Engineer: The target is an integron gene cassette protein from Alphaproteobacteria, possibly just one domain of it.

Target sequence: MTAEFWIDGSTGEIRIGDLALLQPNQMKGSIEPLVADLLEGSRDYGNGFEWLYLRDLTFGGLPAGLSICFHDGRLEEASWSVRLPDAPMEGGWPTREAIDCELSFVHETLVRDMNIHAGQMPWGEVWSSFDAKGFMAANGLRYRDA

Starting minibinder, 87 residues: MTFEEFLKKLKSSGLSEEELIDKFLEYVLDPENREEIEASLDPRDPADPDSIIVEVQENFKTVEEAKEKIPKENLITVIKGFLKEVQ

Folding the sequences together gives this model.
């Protein structure tokens, strides 16, 4: 079973197929049961931050991973990756060219399907850029502090 | 030594790229530094090197193993990414 996820550019809500509509600052306890069938893992940093890692998703029709972050139990951030077909690898790492292709695809998908241009939003921020520290495409959103 | 203090020393060291790689990997692969590194990373940033550093720690035991498997250009890019954020 695979669920498409997408972001409402006006609200920052994250729709996951017909399973869930995630809202800014929504409590982890209300979200986790909704996405249990997609849950691949979780991590508790012991300092108020927790992540849920979701699998079996698509973004713009391509296989994707979605990670959602809670701060003191409130949904604060999400990040995602997209697996492009035939992405070149070197030594088990994506090449810089593969990363740039992912960034282009995510940018185009955000604009085409969601009318989102990366940057500041009324509800927070969206980014899709190269992260040198991770040698990866960094695609994510963060909700503004209330 | 905190991860931030390590990076500051590395940034000001005048070391060659090869020497930067060696020193960075020595620090990252030392199990005594693991908790300090993890505490210094931003848990909200999925591109944060926690995933890269953990992958290195999980897959390699020595600096030479990591250098053999990871392209040098990638290692330098990652290291410079960290150094750019240090004041």
């Amino acid at each position: 079973m695979t669920a498409e996820f997408w972001i409402d550019g006006s609200t920052g809500e994250i729709r996951i197929g017909d399973l869930a509509l995630l809202q800014p600052n929504q409590m982890k306890g209300s979200i986790e049961p909704l996405v249990a069938d997609l849950l691949e893992g979780s991590r508790d940093y012991g300092n108020g931050f927790e992540w849920l890692y979701l699998r079996d998703l698509t973004f713009g029709g391509l296989p994707a991973g979605l990670s959602i972050c809670f701060h003191d139990g409130r949904l604060e951030e999400a990040s995602w990756s997209v697996r492009l077909p035939d992405a070149p690898m070197e030594g088990g790492w994506p090449t810089r060219e593969a990363i740039d292709c992912e960034l282009s695809f995510v940018h185009e998908t955000l604009v085409r399907d969601m009318n989102i241009h990366a940057g500041q939003m009324p509800w927070g921020e969206v980014w899709s850029s190269f992260d040198a520290k991770g040698f990866m495409a960094a695609n994510g959103l963060r909700y503004r502090d209330a | 030594m905190t991860f931030e203090e390590f990076l500051k020393k590395l940034k000001s060291s005048g070391l060659s790229e090869e020497e930067l790689i060696d020193k960075f990997l020595e620090y990252v692969l030392d199990p005594e530094n693991r908790e300090e590194i993890e505490a210094s990373l931003d848990p909200r940033d999925p591109a944060d090197p926690d995933s890269i550093i953990v992958e290195v720690q999980e897959n390699f035991k020595t600096v030479e193993e990591a250098k053999e498997k990871i392209p040098k250009e990638n290692l330098i890019t990652v290291i410079k990414g960290f150094l750019k954020e240090v004041q």

What is the site like?

Analyst: It spans strands bearing aromatic and charged side chains, neighboring loops including the one carrying Trp93, and a helical stretch from Ala132 to Gly134. All structures and outcomes here are computed, with no experiment behind them.

Engineer: Would the binder be a stronger or weaker candidate with isoleucine in place of Glu38 and glutamine in place of Ala47?

Analyst: Weaker, the model suggests. Helical position 38 makes no steady contact either way. Loop residue 47 leaves the target's Asp131 and Met136 for Tyr45. The longer glutamine may fit poorly, though either substitution could be responsible.

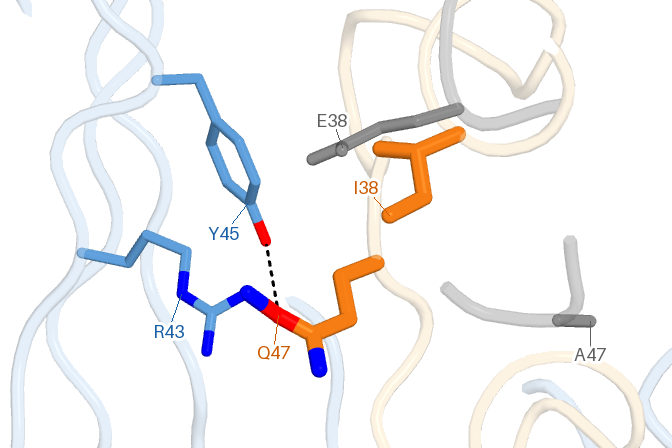
Gln47 and Ile38 with target Arg43 and Tyr45, the old binder overlaid on the new pose; old side chains are gray, new ones orange and target residues blue. Only one of the repeated predictions is pictured each time, with dashes for its possible hydrogen bonds; some don't hold up in repeat predictions, and the text doesn't count them.

Engineer: How would you classify proline in place of Gly81?

Analyst: Strongly affinity-reducing, by prediction. Gly81, in the binder's last helix, only grazes the target's Ala132 and Lys133. Proline presses against both, but the binder's Glu85 stops packing against Lys133. Proline lacks a backbone NH and probably distorts the helix.

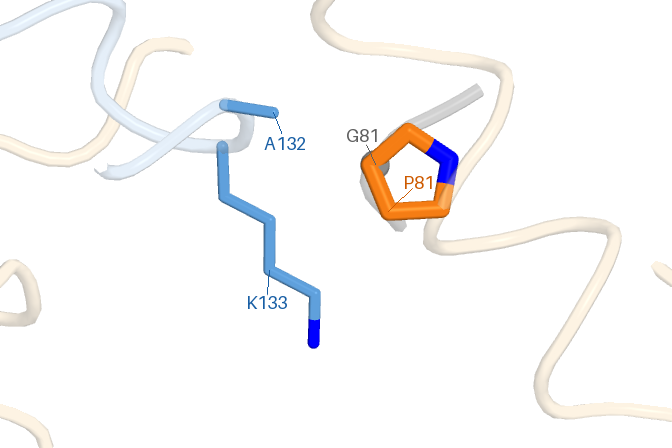
Proline in place of Gly81, with target Ala132 and Lys133.

Engineer: What happens with lysine in place of Glu38 and valine in place of Thr77?

Analyst: Predicted affinity holds steady, so the baseline stays. Position 38 remains off the interface. In the last helix, valine meets the target's Phe130, Ala132 and Phe135 just as the similarly shaped threonine does, suggesting the hydroxyl is dispensable.

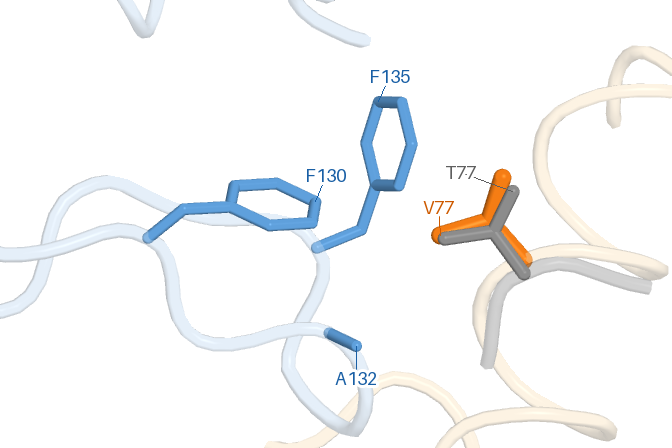
Valine in place of Thr77, with target Phe130, Ala132 and Phe135.

Engineer: Is the variant with tyrosine in place of Ile52 stronger or weaker?

Analyst: Stronger, as modelled, and it becomes the baseline. This helical position keeps its contacts with the target's Trp93 and Gly134, while the binder's Val78 gains Phe135. A broad ring plausibly covers tryptophan and the exposed glycine backbone better than a branched chain does.

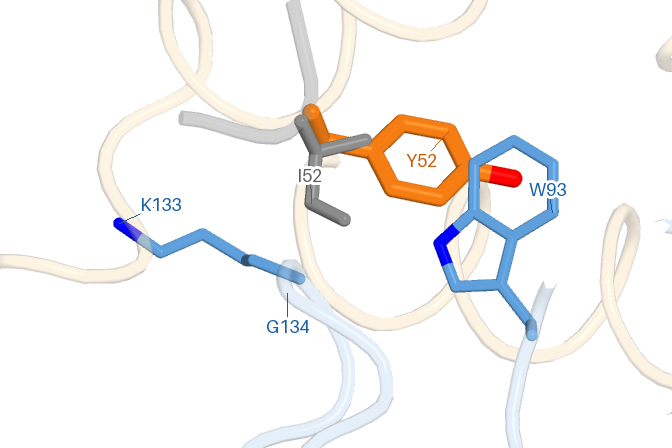
Tyrosine in place of Ile52, with target Trp93, Lys133 and Gly134.

Engineer: Where do you put arginine in place of Glu55 with valine in place of Ile70?

Analyst: Affinity-enhancing, by prediction, and both carry forward. Helical residue 55 lies against the target's Trp93 before and after, but arginine's positive charge may suit the electron-rich ring better. Loop residue 70 goes from brushing Trp93 in this baseline to packing against it. The binder's Pro71 also reaches that ring, and its Asn74 gains a hydrogen bond to the target's Pro94 backbone. Neither substitution can take sole credit.

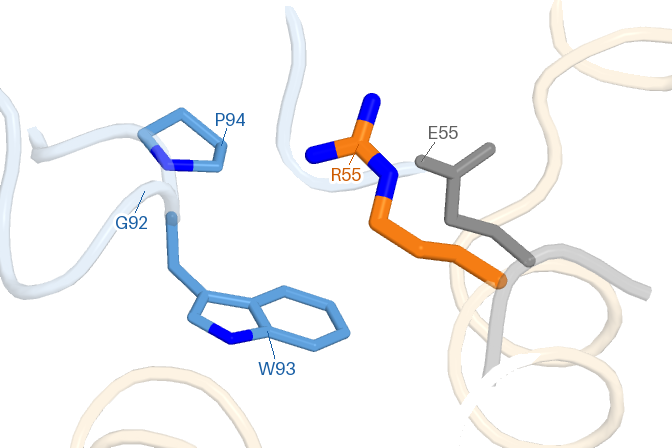
Arginine in place of Glu55, with target Gly92, Trp93 and Pro94.

Engineer: What follows from leucine in place of Arg55 and tyrosine in place of Asn74?

Analyst: Predicted affinity falls. Leucine still touches the target's Trp93. Tyr74, in the last helix, keeps Phe135 but trades the Pro94 backbone hydrogen bond for one to Glu90. The binder's Phe60 and Val70 lose Trp93, and its Tyr52 loses Gly134, so the new bond seems not to offset looser packing.

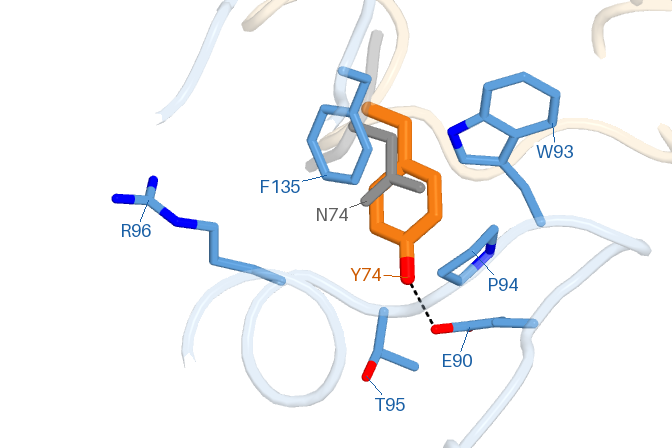
Tyrosine in place of Asn74, with target Glu90, Trp93, Pro94 and Phe135.

Engineer: Would alanine in place of Pro49 and aspartate in place of Asn74 strengthen or weaken the candidate?

Analyst: Weaken it, the model suggests. Loop residue 49 loses the target's Tyr53. Aspartate keeps Phe135 but, lacking asparagine's amide NH2, cannot donate a hydrogen bond to the Pro94 backbone. The binder's Pro46 gains Trp51, yet its Phe60, Val70 and Pro71 all leave Trp93. Either substitution may contribute.

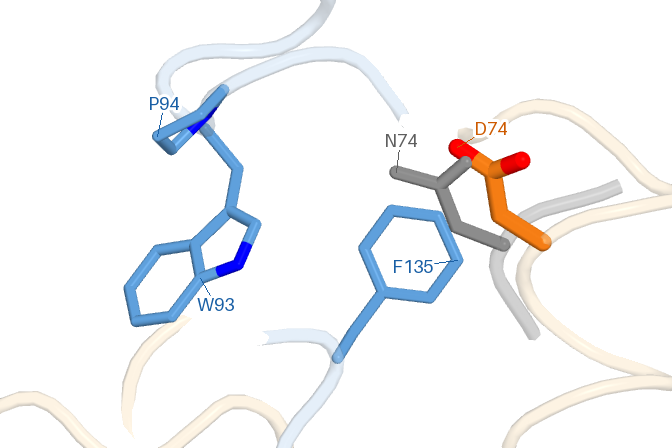
Aspartate in place of Asn74, with target Trp93, Pro94 and Phe135.

Engineer: How do you classify glutamine in place of Asp50 with phenylalanine in place of Tyr52?

Analyst: Affinity-enhancing, as computed, making this the baseline. The binder's Asp50, a loop residue initially paired with the target's Arg43, has no steady partner by now, and neither does glutamine. Phenylalanine keeps the target's Trp93 and Gly134 but drops Phe135, while the binder's Pro46 gains Trp51. The hydroxyl appears unnecessary, but the contacts do not clearly explain the gain.

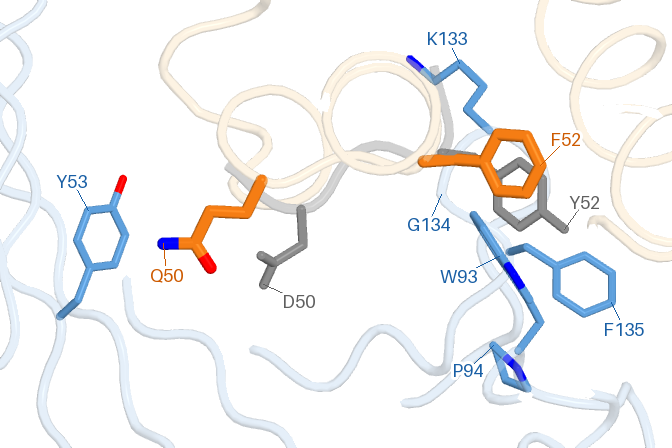
Phenylalanine in place of Tyr52 and glutamine in place of Asp50, with target Tyr53, Trp93, Gly134 and Phe135.

Engineer: Describe the effect of tyrosine in place of Val78 and aspartate in place of Gly81.

Analyst: Predicted affinity falls sharply, and the binder can no longer be placed reliably. In the baseline, Val78 rests against the target's Lys133, and Gly81 skims Ala132 and Lys133. Larger residues may crowd this close approach between helices, though that is a guess without a trustworthy pose.

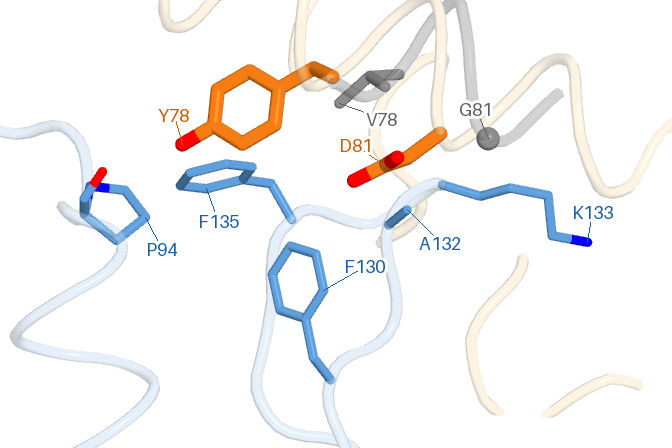
Tyr78 and Asp81 laid onto the earlier pose, with target Phe130, Ala132, Lys133 and Phe135.

Engineer: Stronger or weaker with isoleucine in place of Pro49?

Analyst: Weaker, by prediction. Proline here lightly touches the target's Arg43, Tyr45 and Tyr53, whereas isoleucine settles against Trp51. Elsewhere, the binder's Ala47 loses Met136, its Pro71 loses Trp93, and its Asn74 loses the Pro94 hydrogen bond. Proline's value may lie in shaping the loop.

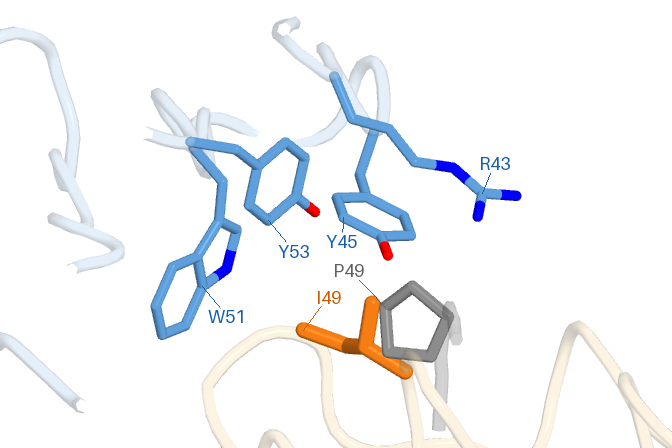
Isoleucine in place of Pro49, with target Arg43, Tyr45, Trp51 and Tyr53.

Engineer: How does the variant with leucine in place of Arg44 and serine in place of Pro71 classify?

Analyst: As strongly affinity-reducing in the model. The binder's loop residue Arg44 lies against the target's Phe49 and forms a salt bridge with Glu76, despite the like charge of nearby Arg142. Leucine forfeits that bridge, though it keeps Phe49, touches Glu77 and Arg142, and makes a backbone hydrogen bond to the latter. Serine retains Glu90 but loses Trp93. The binder's Pro46 leaves Trp51, its Phe60 leaves Trp93, and its Arg55 loses a hydrogen bond that the baseline makes to the Gly92 backbone. Both ends of the interface suffer, so the blame cannot be assigned.

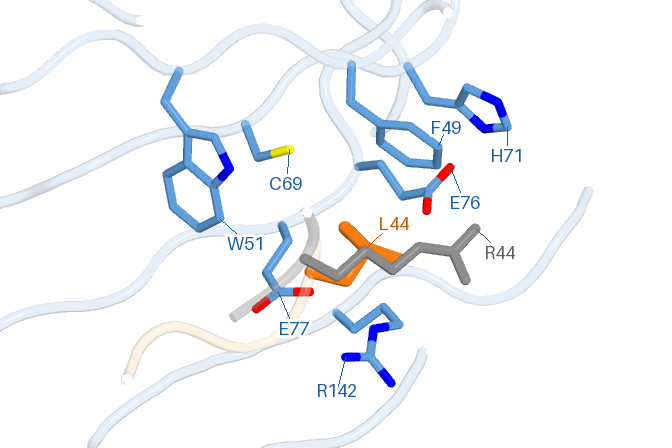
Leucine in place of Arg44, with target Phe49, Glu76, Glu77 and Arg142.

Engineer: What changes with aspartate in place of Glu73?

Analyst: Predicted affinity holds steady, and the baseline is unchanged. Glu73, in the last helix, only brushes the target's Arg96 and Phe135. The shorter aspartate has no steady contact, suggesting those touches matter little.

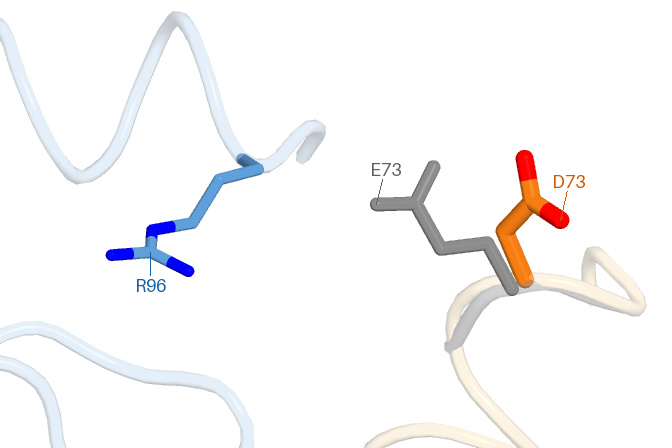
Aspartate in place of Glu73, with target Arg96.

Engineer: Does asparagine in place of Pro71 make a stronger or weaker candidate?

Analyst: Much weaker, as modelled. Asparagine adds a hydrogen bond to the target's Glu90 but abandons Trp93. The binder's Val70 also leaves Trp93 and its Asn74 loses the Pro94 bond, although its Arg44 gains contact with Arg142. Proline probably supplies both a nonpolar surface and a rigid loop that positions its neighbors, which would also fit the serine result.

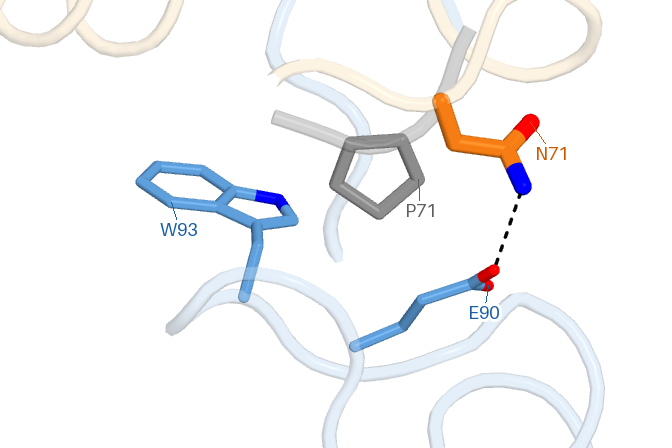
Asparagine in place of Pro71, with target Glu90 and Trp93.

Engineer: Which category fits serine in place of Ala47 with alanine in place of Gly81?

Analyst: Neutral, by prediction, so neither is kept. Serine loosens the contact with the target's Met136, while alanine sits more firmly against Ala132 and Lys133. Small residues seem tolerated at both positions, although opposing effects could cancel.

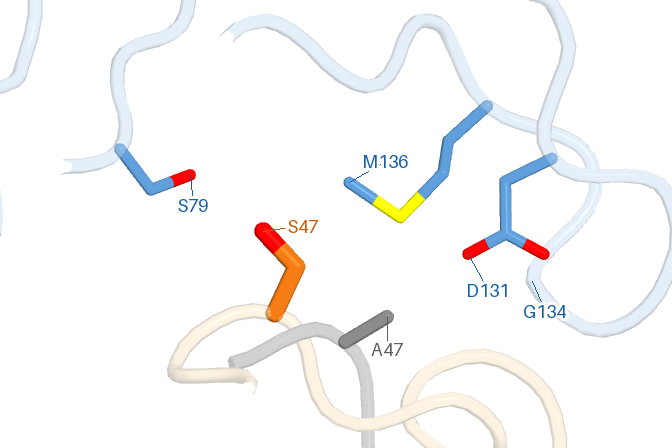
Serine in place of Ala47, with target Ser79, Asp131, Gly134 and Met136.

Engineer: What results from tyrosine in place of Arg44 and valine in place of Arg55?

Analyst: Predicted affinity falls steeply. Tyrosine lies against the target's Phe49, Glu76 and Arg142 and hydrogen-bonds to His71 and Glu76, but the salt bridge is gone. Valine touches Trp93 but cannot make arginine's bond to Gly92, and the binder's Phe60, Val70 and Pro71 lose Trp93. Removing either arginine could account for the drop.

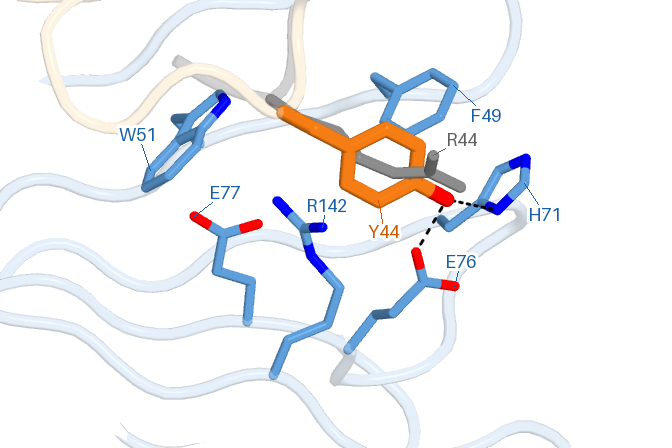
Tyrosine in place of Arg44, with target Phe49, His71, Glu76 and Arg142.

Engineer: Stronger or weaker with isoleucine in place of Phe52 and glutamate in place of Arg55?

Analyst: Much weaker, the model suggests. Both restored starting residues touch the target's Trp93, but position 52 loses Gly134 and position 55 loses the Gly92 bond. The binder's Pro71 leaves Trp93, and its Asn74 loses the Pro94 bond. Merely touching the tryptophan is apparently not enough.

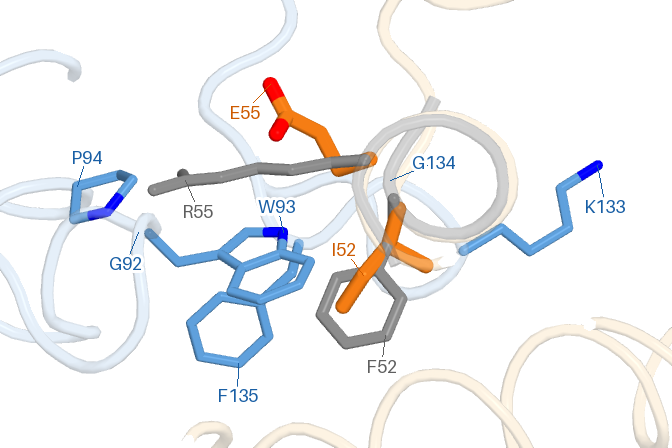
Isoleucine in place of Phe52 and glutamate in place of Arg55, with target Gly92, Trp93 and Gly134.

Engineer: Which design is best overall?

Analyst: The one carrying Gln50, Phe52, Arg55 and Val70. Its predicted binding is far better than the starting design's, and its interface is modelled with confidence.

Final sequence: MTFEEFLKKLKSSGLSEEELIDKFLEYVLDPENREEIEASLDPRDPADPQSFIVRVQENFKTVEEAKEKVPKENLITVIKGFLKEVQ

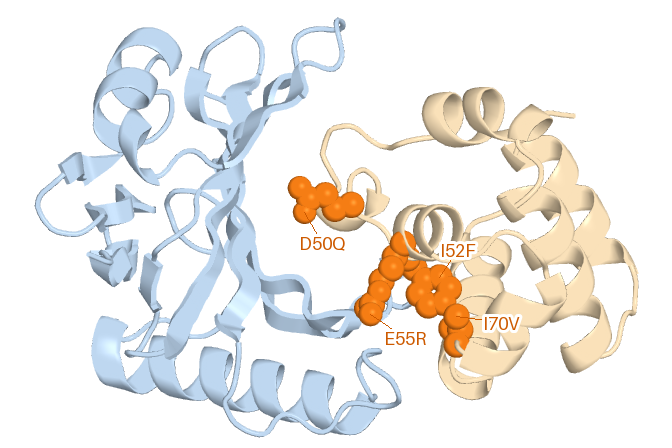
The final complex, with the target pale blue, the binder pale orange and side chains that differ from the start as orange spheres.

Engineer: So what does this target want from a binder?

Analyst: The predictions favor surrounding its Trp93 with an aromatic ring at binder position 52, arginine at 55, and nonpolar Phe60, Val70 and Pro71. The adjacent target backbone takes hydrogen bonds from the binder's Arg55 and Asn74. Support is clearest for the ring at 52 and proline at 71, where single substitutions isolate the effects.

On the strands, they favor retaining the binder's Arg44 opposite Glu76, a small residue at 47 and proline at 49. The binder's Pro43 and Pro46 add contacts with Trp51. Along the last helix, threonine or valine suits 77 and glycine or alanine suits 81, while Val78, Phe82 and Glu85 meet the target's Lys133, the glutamate through a salt bridge.

They disfavor proline at 81, enlarging 78 and 81 together, and gaining a local hydrogen bond or nonpolar contact at the expense of the packing around the target's Trp93.